# Side-chain choices for a minibinder against the ribonuclease P protein

Target, the ribonuclease P protein component from Pseudomonadota: MKVSSLKGNAKFDSIFISNDYQIQAGPFKILLKKNRTNDLSLGLIIPKKKIALASNRNFVKRRVREIIRNEKFLGHDIIFLVKQKIKDFDKTKVKNHINNLKRKLESISNATQSNQ

Starting minibinder, 63 residues: MDEKLIKGLANLFGVSPEGAPELVKLIEEGIKGYRKNGSEESATKLIEVVFDYLEKEKKKQQQ

Predicted complex (target, then binder):
């Protein structure tokens, strides 16, 4: 299953203006909004000022894509953002935060969706 | 509509746009570049405008 990139200002605008759910874990935040397609799209907002090393940013990107690659999230547009600077990048702590986001996302999906 | 986007961005991080006219102007200016390219990078730069403002405000309160 493929996770598409969010494209176009209209998609980003729509989610910034209003979204269905906001969830947080540590320095990370996800905005979730239903779309009218069966697509799953992801926008990643990971500023260099929040995570300085490119390898660390890529680690986060990879983990986030892995947790949202799930049929339960089809029909959603998602923005992931880093809202707090990570001074001491600890992969274990980062993984734990991202797993907390996954659990929260699954709880939302289960409450709003029946299986096909 | 830029007004809804400005409000949305400010409220996303708990800032009332009516109480932060400097932030509103900074977002208005950032939207010009953001409108030229609908990418993660342009959205990141727009969000950074809000983060930079919040960081300056936080430092003022710590002094």
């Amino acid at each position: 299953m493929k996770v598409s990139s969010l494209k176009g200002n209209a998609k980003f605008d729509s989610i910034f203006i209003s979204n269905d759910y906001q969830i947080q874990a540590g320095p990370f935040k996800i905005l979730l909004k239903k779309n009218r397609t069966n697509d799953l799209s992801l926008g990643l907002i990971i500023p260099k000022k929040k995570i300085a090393l490119a390898s660390n940013r890529n680690f986060v990107k990879r983990r986030v894509r892995e947790i949202i690659r799930n049929e339960k999230f089809l029909g959603h547009d998602i923005i992931f953002l880093v809202k707090q600077k990570i001074k001491d990048f600890d992969k274990t702590k980062v993984k734990n935060h991202i797993n907390n986001l996954k659990r929260k996302l699954e709880s939302i999906s289960n409450a709003t969706q029946s299986n096909q | 509509m830029d007004e809804k986007l400005i409000k949305g961005l400010a409220n996303l991080f708990g800032v009332s746009p009516e109480g932060a006219p400097e932030l509103v102007k900074l977002i208005e200016e950032g939207i010009k570049g953001y409108r030229k390219n609908g990418s993660e990078e342009s959205a990141t730069k727009l969000i950074e405008v809000v983060f930079d403002y919040l960081e300056k405000e936080k430092k003022k309160q710590q002094q």

The target site combined a helix (N9, F12, D13, F16, I17), mostly hydrophobic strand residues (L31, L44, I45, L81) and lysine-rich loops (P47, K49, K50, K83). All three binder helices touched it.

Nothing was measured in a lab: the structures were predicted, and each effect was judged from a computed score. Each mutant was built on, and compared with, the best design so far. Replacements were carried forward only where stated.

## 1. A43V, F51R

Predicted binding was sharply reduced. Binder V43 added a contact with target I45, but R51 lost the phenylalanine's contact with target P47 and put a positive charge beside K50. Repulsion was a plausible cause, though neither replacement was tested alone.

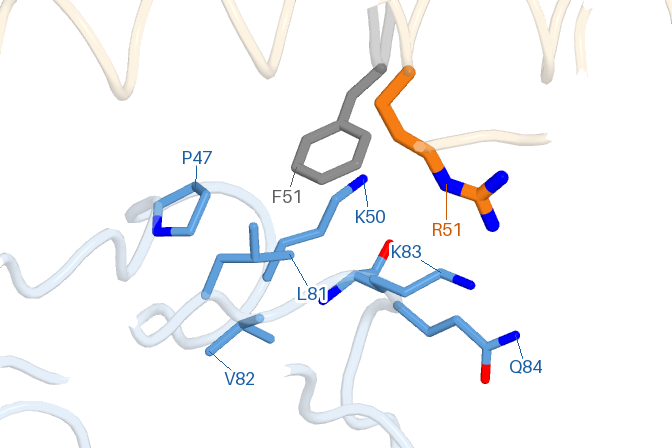
F51R near target P47, K50 and K83, with the old side chain gray, the new one orange and target residues blue. Dashes in these pictures mark polar contacts in a single prediction; the discussion ignores those that don't recur across predictions.

## 2. L5E, E40M

This mutant was expected to be a much weaker binder. Binder L5 had rested against target D13, F16 and I17, while E40 hydrogen-bonded to the target's L44 backbone. No reliable complex emerged, perhaps partly because glutamate suited neither the hydrophobic residues nor the aspartate.

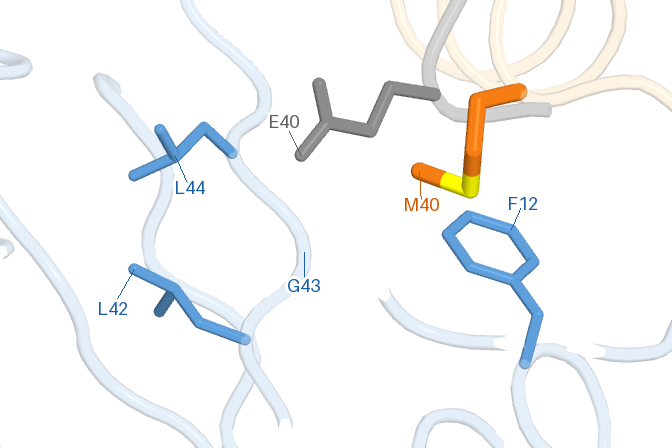
E40M beside target F12, G43 and L44.

## 3. Y34I, R35M, I47T, E48K

The result was far inferior by the score. Its placement was uncertain, but the replacements removed the groups through which binder Y34 and R35 had bonded to target D13. Threonine also brought polarity to a position that had covered target F16 and I45.

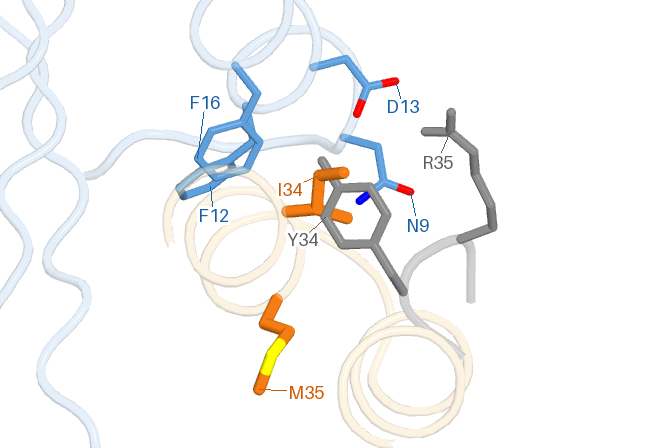
Y34I and R35M overlaid on the earlier pose, near target N9 and D13.

## 4. L5A, D52P

Predicted binding fell steeply, and the binder could not be placed reliably. Alanine shortened the side chain facing target F16 and I17. Proline removed the charge that had paired with target K49 and may have distorted the binder's third helix.

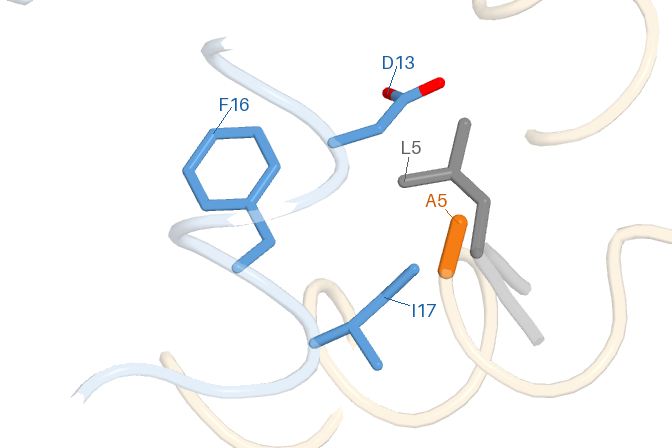
L5A with target D13, F16 and I17.

## 5. R35E, G38K, E40S, A43K

A much weaker binder was predicted, with no dependable pose. Binder R35 had formed a salt bridge with target D13, so reversing its charge probably caused repulsion. Lysine also seemed a poor substitute for the small alanine against target F12 and F16.

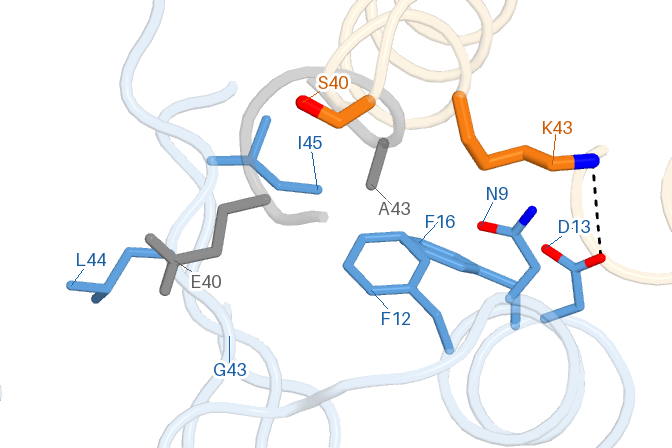
A43K and E40S near target F12, F16 and L44.

## 6. L5K, G38S

This pair was far inferior by the score. Binder K5 gained a salt bridge to target D13 but gave up F16 and I17, apparently a poor trade. Binder S38 lost glycine's backbone hydrogen bond to target G8, and binder Y34 lost contacts with target N9.

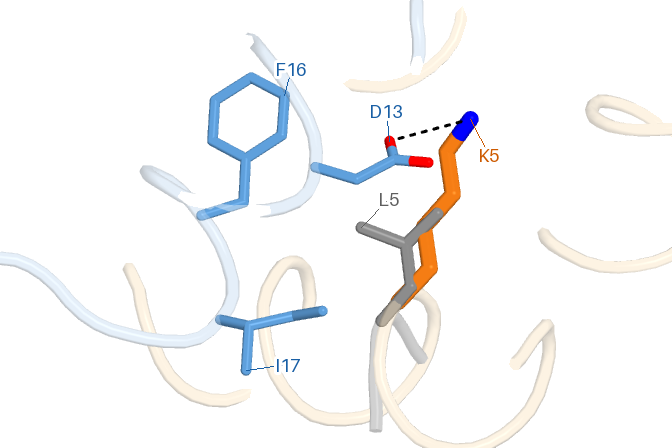
L5K beside target D13, F16 and I17.

## 7. G38D, F51L

Predicted binding was improved, and both replacements entered the best design so far. Binder D38 lay against target G8 and N9, exchanging glycine's hydrogen bond for one to the N9 backbone. Binder L51 kept contact with target K50 and K83 but not P47. Better anchoring at the start of the target helix may have helped, although the leucine could also have contributed.

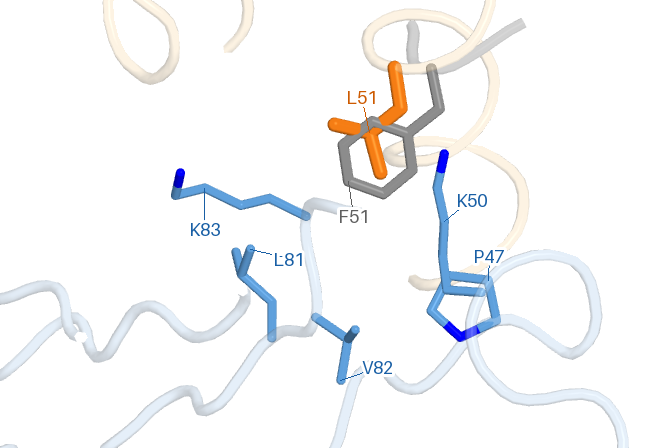
F51L with target P47, K50 and K83.

## 8. G8I, S42H

This mutant was expected to be a weaker binder. Both positions had only grazed the target. Binder H42 now met target N9, and binder I8 took over target D13, F16 and I17 from binder L5. The added bulk seemed to displace existing packing.

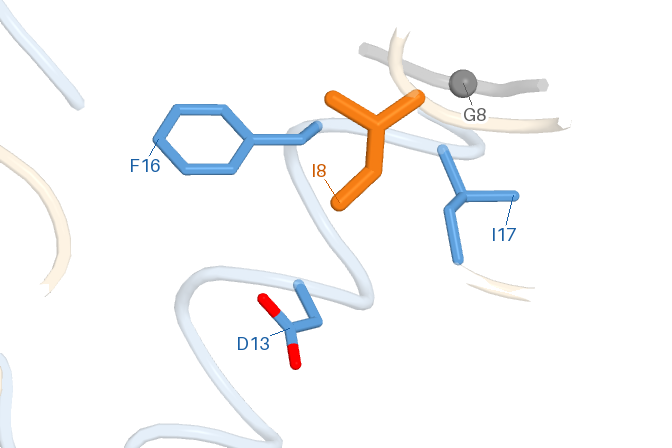
G8I facing target D13, F16 and I17.

## 9. D38S, E48G

Predicted binding was essentially unchanged, and the pair was not kept. Binder S38 preserved the hydrogen bond to the target's N9 backbone, while G48 lost contact with target P47. This suggested that neither acidic side chain was essential here.

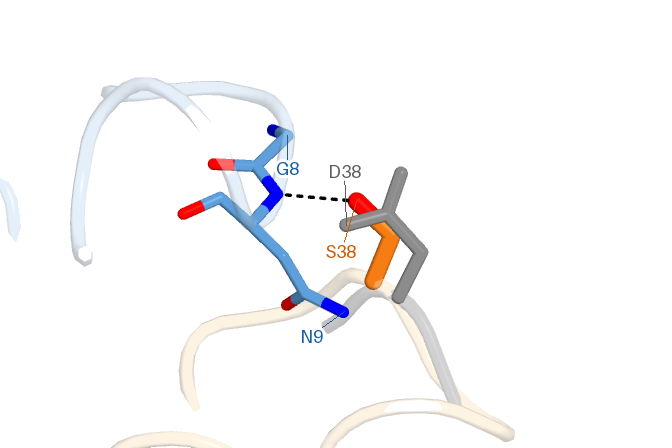
D38S next to target G8 and N9.

## 10. L5I, F13I, D38E, E48R

Predicted binding was greatly reduced. Binder I5 lost target F16, and binder I13 lost target L81. Binder E38 gave up the backbone hydrogen bond and approached target D13, while binder R48 sat near target K49. Lost packing and like-charge repulsion could both have mattered.

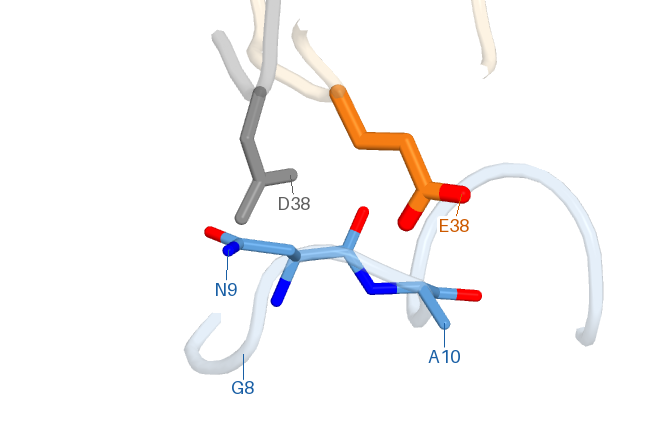
D38E near target G8, N9 and A10.

## 11. L5M, L12Y, D38S, T44Y

The combination was far inferior by the score and gave no trustworthy pose to explain why. Binder L12 had contacted target K29 and L31, and binder T44 had met target I45 and P47. Tyrosines may have been too large for those spaces.

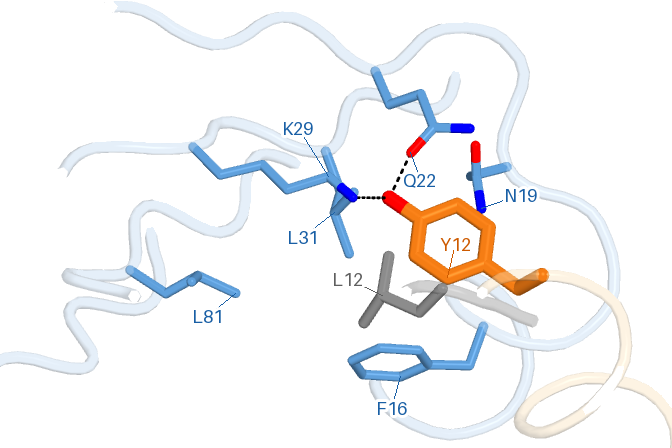
L12Y among target F16, K29, L31 and L81.

## 12. S16N, I27L, I47V, K56R

A stronger binder was predicted, and all four replacements were carried forward. Binder V47 touched target F16 and I45, as isoleucine had, and the other three positions made no stable target contact before or after. The contacts did not explain the gain.

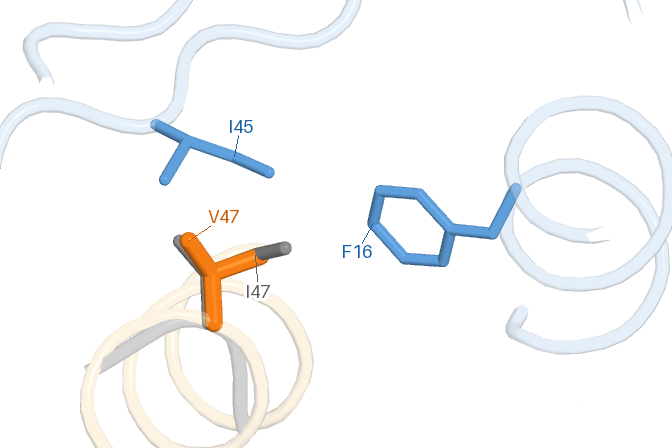
I47V with target F16 and I45.

## 13. L12Q, F13W, Y34V, E40W

Predicted binding was reduced. Binder W40 reached a broad patch including target L6, F12, I45 and I79, and binder W13 added target K83. However, binder V34 lost the tyrosine's hydrogen bonds to target N9 and D13, and binder Q12 lost target L31. The new packing apparently did not make up for these losses.

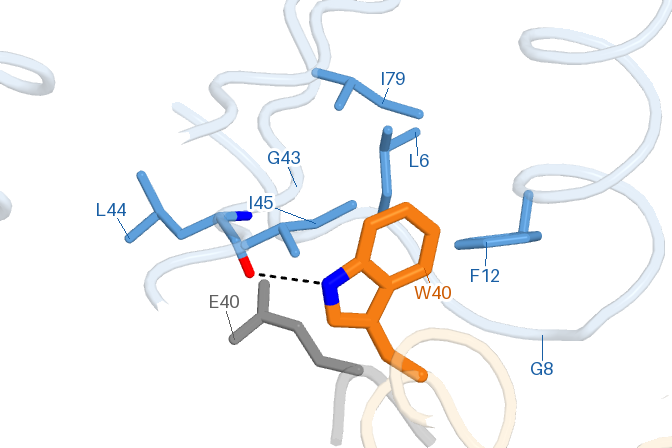
E40W among target L6, F12, I45 and I79.

## 14. S42Q, V47Y

This pair was expected to bind much more weakly. Binder Y47 left target F16 and reached P47, L81 and V82, while binder F13 lost its hold on target L81. Binder Q42 made no lasting contact, so crowding by the tyrosine seemed the likelier cause.

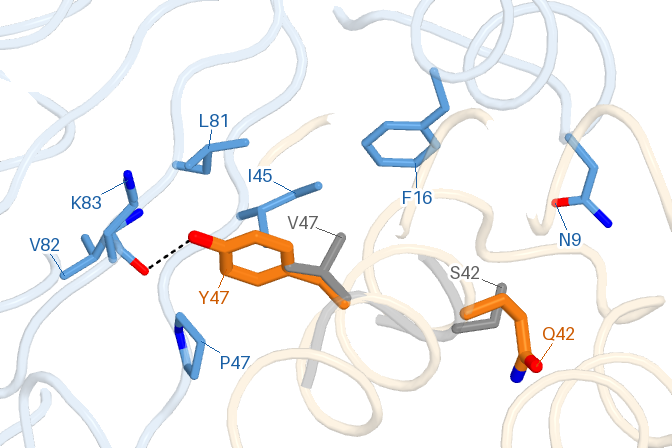
V47Y and S42Q with target N9, F16, I45, L81 and V82.

## 15. L9S, Y34W, N37W, E48D

The mutant was inferior by the score. Binder S9 only brushed target F16, where leucine had packed, and neither tryptophan engaged the target, leaving the hydrogen bonds of binder Y34 unreplaced. These losses probably outweighed a new salt bridge from binder D48 to target K49.

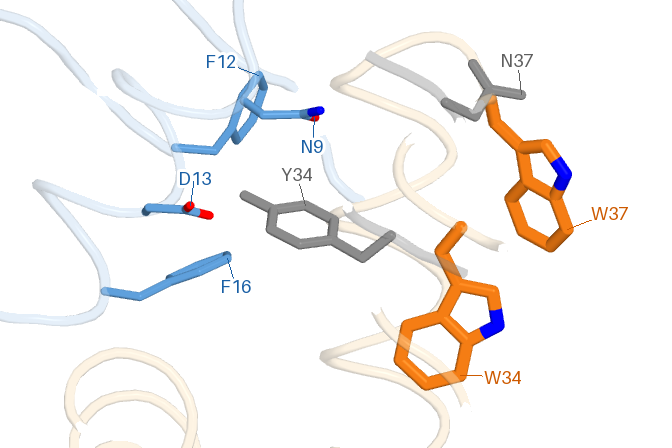
Y34W and N37W near target N9, F12 and D13.

## 16. D38L, E55K

Predicted binding dropped sharply. Binder L38 still touched target N9, but its side chain could not hydrogen-bond, and binder Y34 lost some contacts with target N9 and D13. Binder K55 made no stable contact, though reversing a charge that had grazed target K50 may also have hurt.

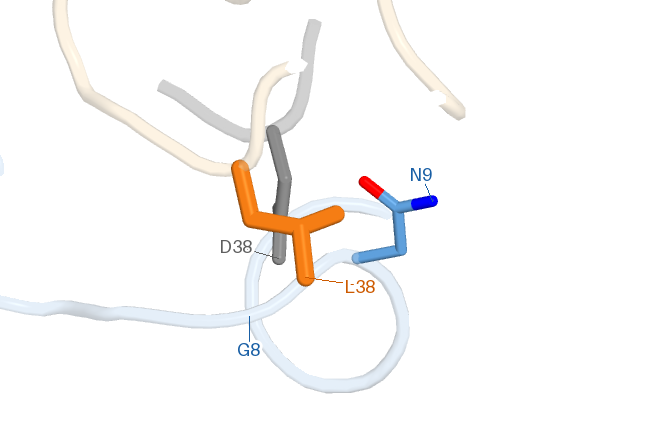
D38L beside target G8 and N9.

## 17. L5I, E40L, V47I, E55D

A weaker binder was expected. Binder I5 again missed target F16, and binder L40 gained target F12 but lost the hydrogen bond to the L44 backbone. Binder I47 kept valine's partners. A salt bridge from binder D55 to target K50 apparently could not compensate.

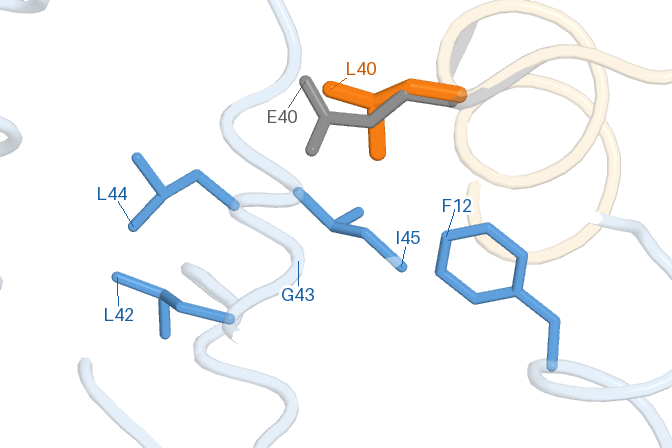
E40L with target F12, G43 and L44.

## 18. F13A, D52A

Predicted binding was reduced. The alanines removed binder F13's packing against target L81 and binder D52's salt bridge to target K49. Either loss could have been responsible, even though binder L12 picked up target L81 and binder E55 paired with target K50.

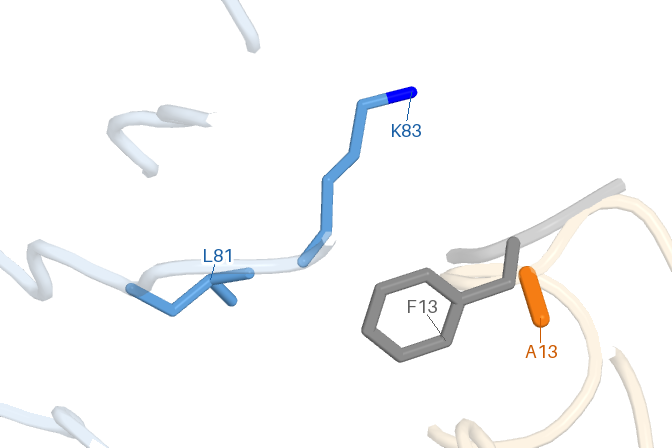
F13A near target L81 and K83.

## What the predictions favored

The best design overall was mutant 12, far superior to the start by the score and with a confidently predicted interface. It carried S16N, I27L, G38D, I47V, F51L and K56R.

Final sequence: MDEKLIKGLANLFGVNPEGAPELVKLLEEGIKGYRKNDSEESATKLVEVVLDYLEREKKKQQQ

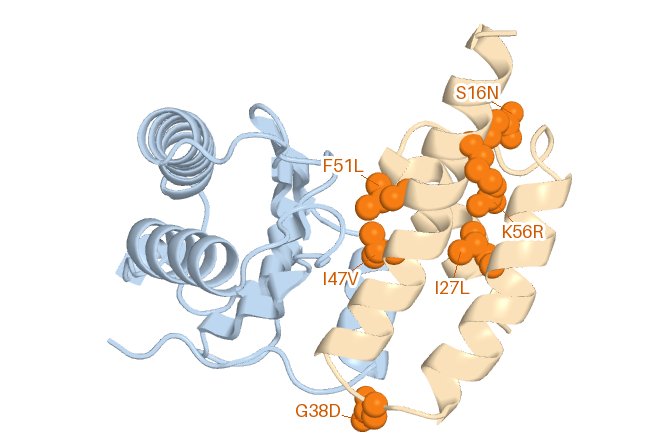
The final complex, with the target pale blue, the binder pale orange and side chains that differ from the start as orange spheres.

Every mutant combined replacements, so preferences at single positions remained inferences.

The predictions favored moderately sized hydrophobic side chains around target F16, supplied by binder L5, L9, L12 and V47. Beside them, a small binder A43 met target F12, binder T44 met target I45 and P47, and aromatic binder F13 covered target L81.

Around that core, they favored well-placed polar groups: binder Y34 and R35 at target D13, a short hydrogen-bonding residue such as aspartate or serine at binder position 38 for the target's N9 backbone, and binder E40 for the target's L44 backbone. Toward the target's lysine-rich loops, the favored design offered neutral L51 and acidic D52.

The predictions argued against replacing binder L5 or Y34, adding bulk at binder positions 8 or 47, and placing like charges beside target D13, K49 or K50. New contacts seldom paid off when they came at the cost of packing on target F16 or of the surrounding hydrogen bonds.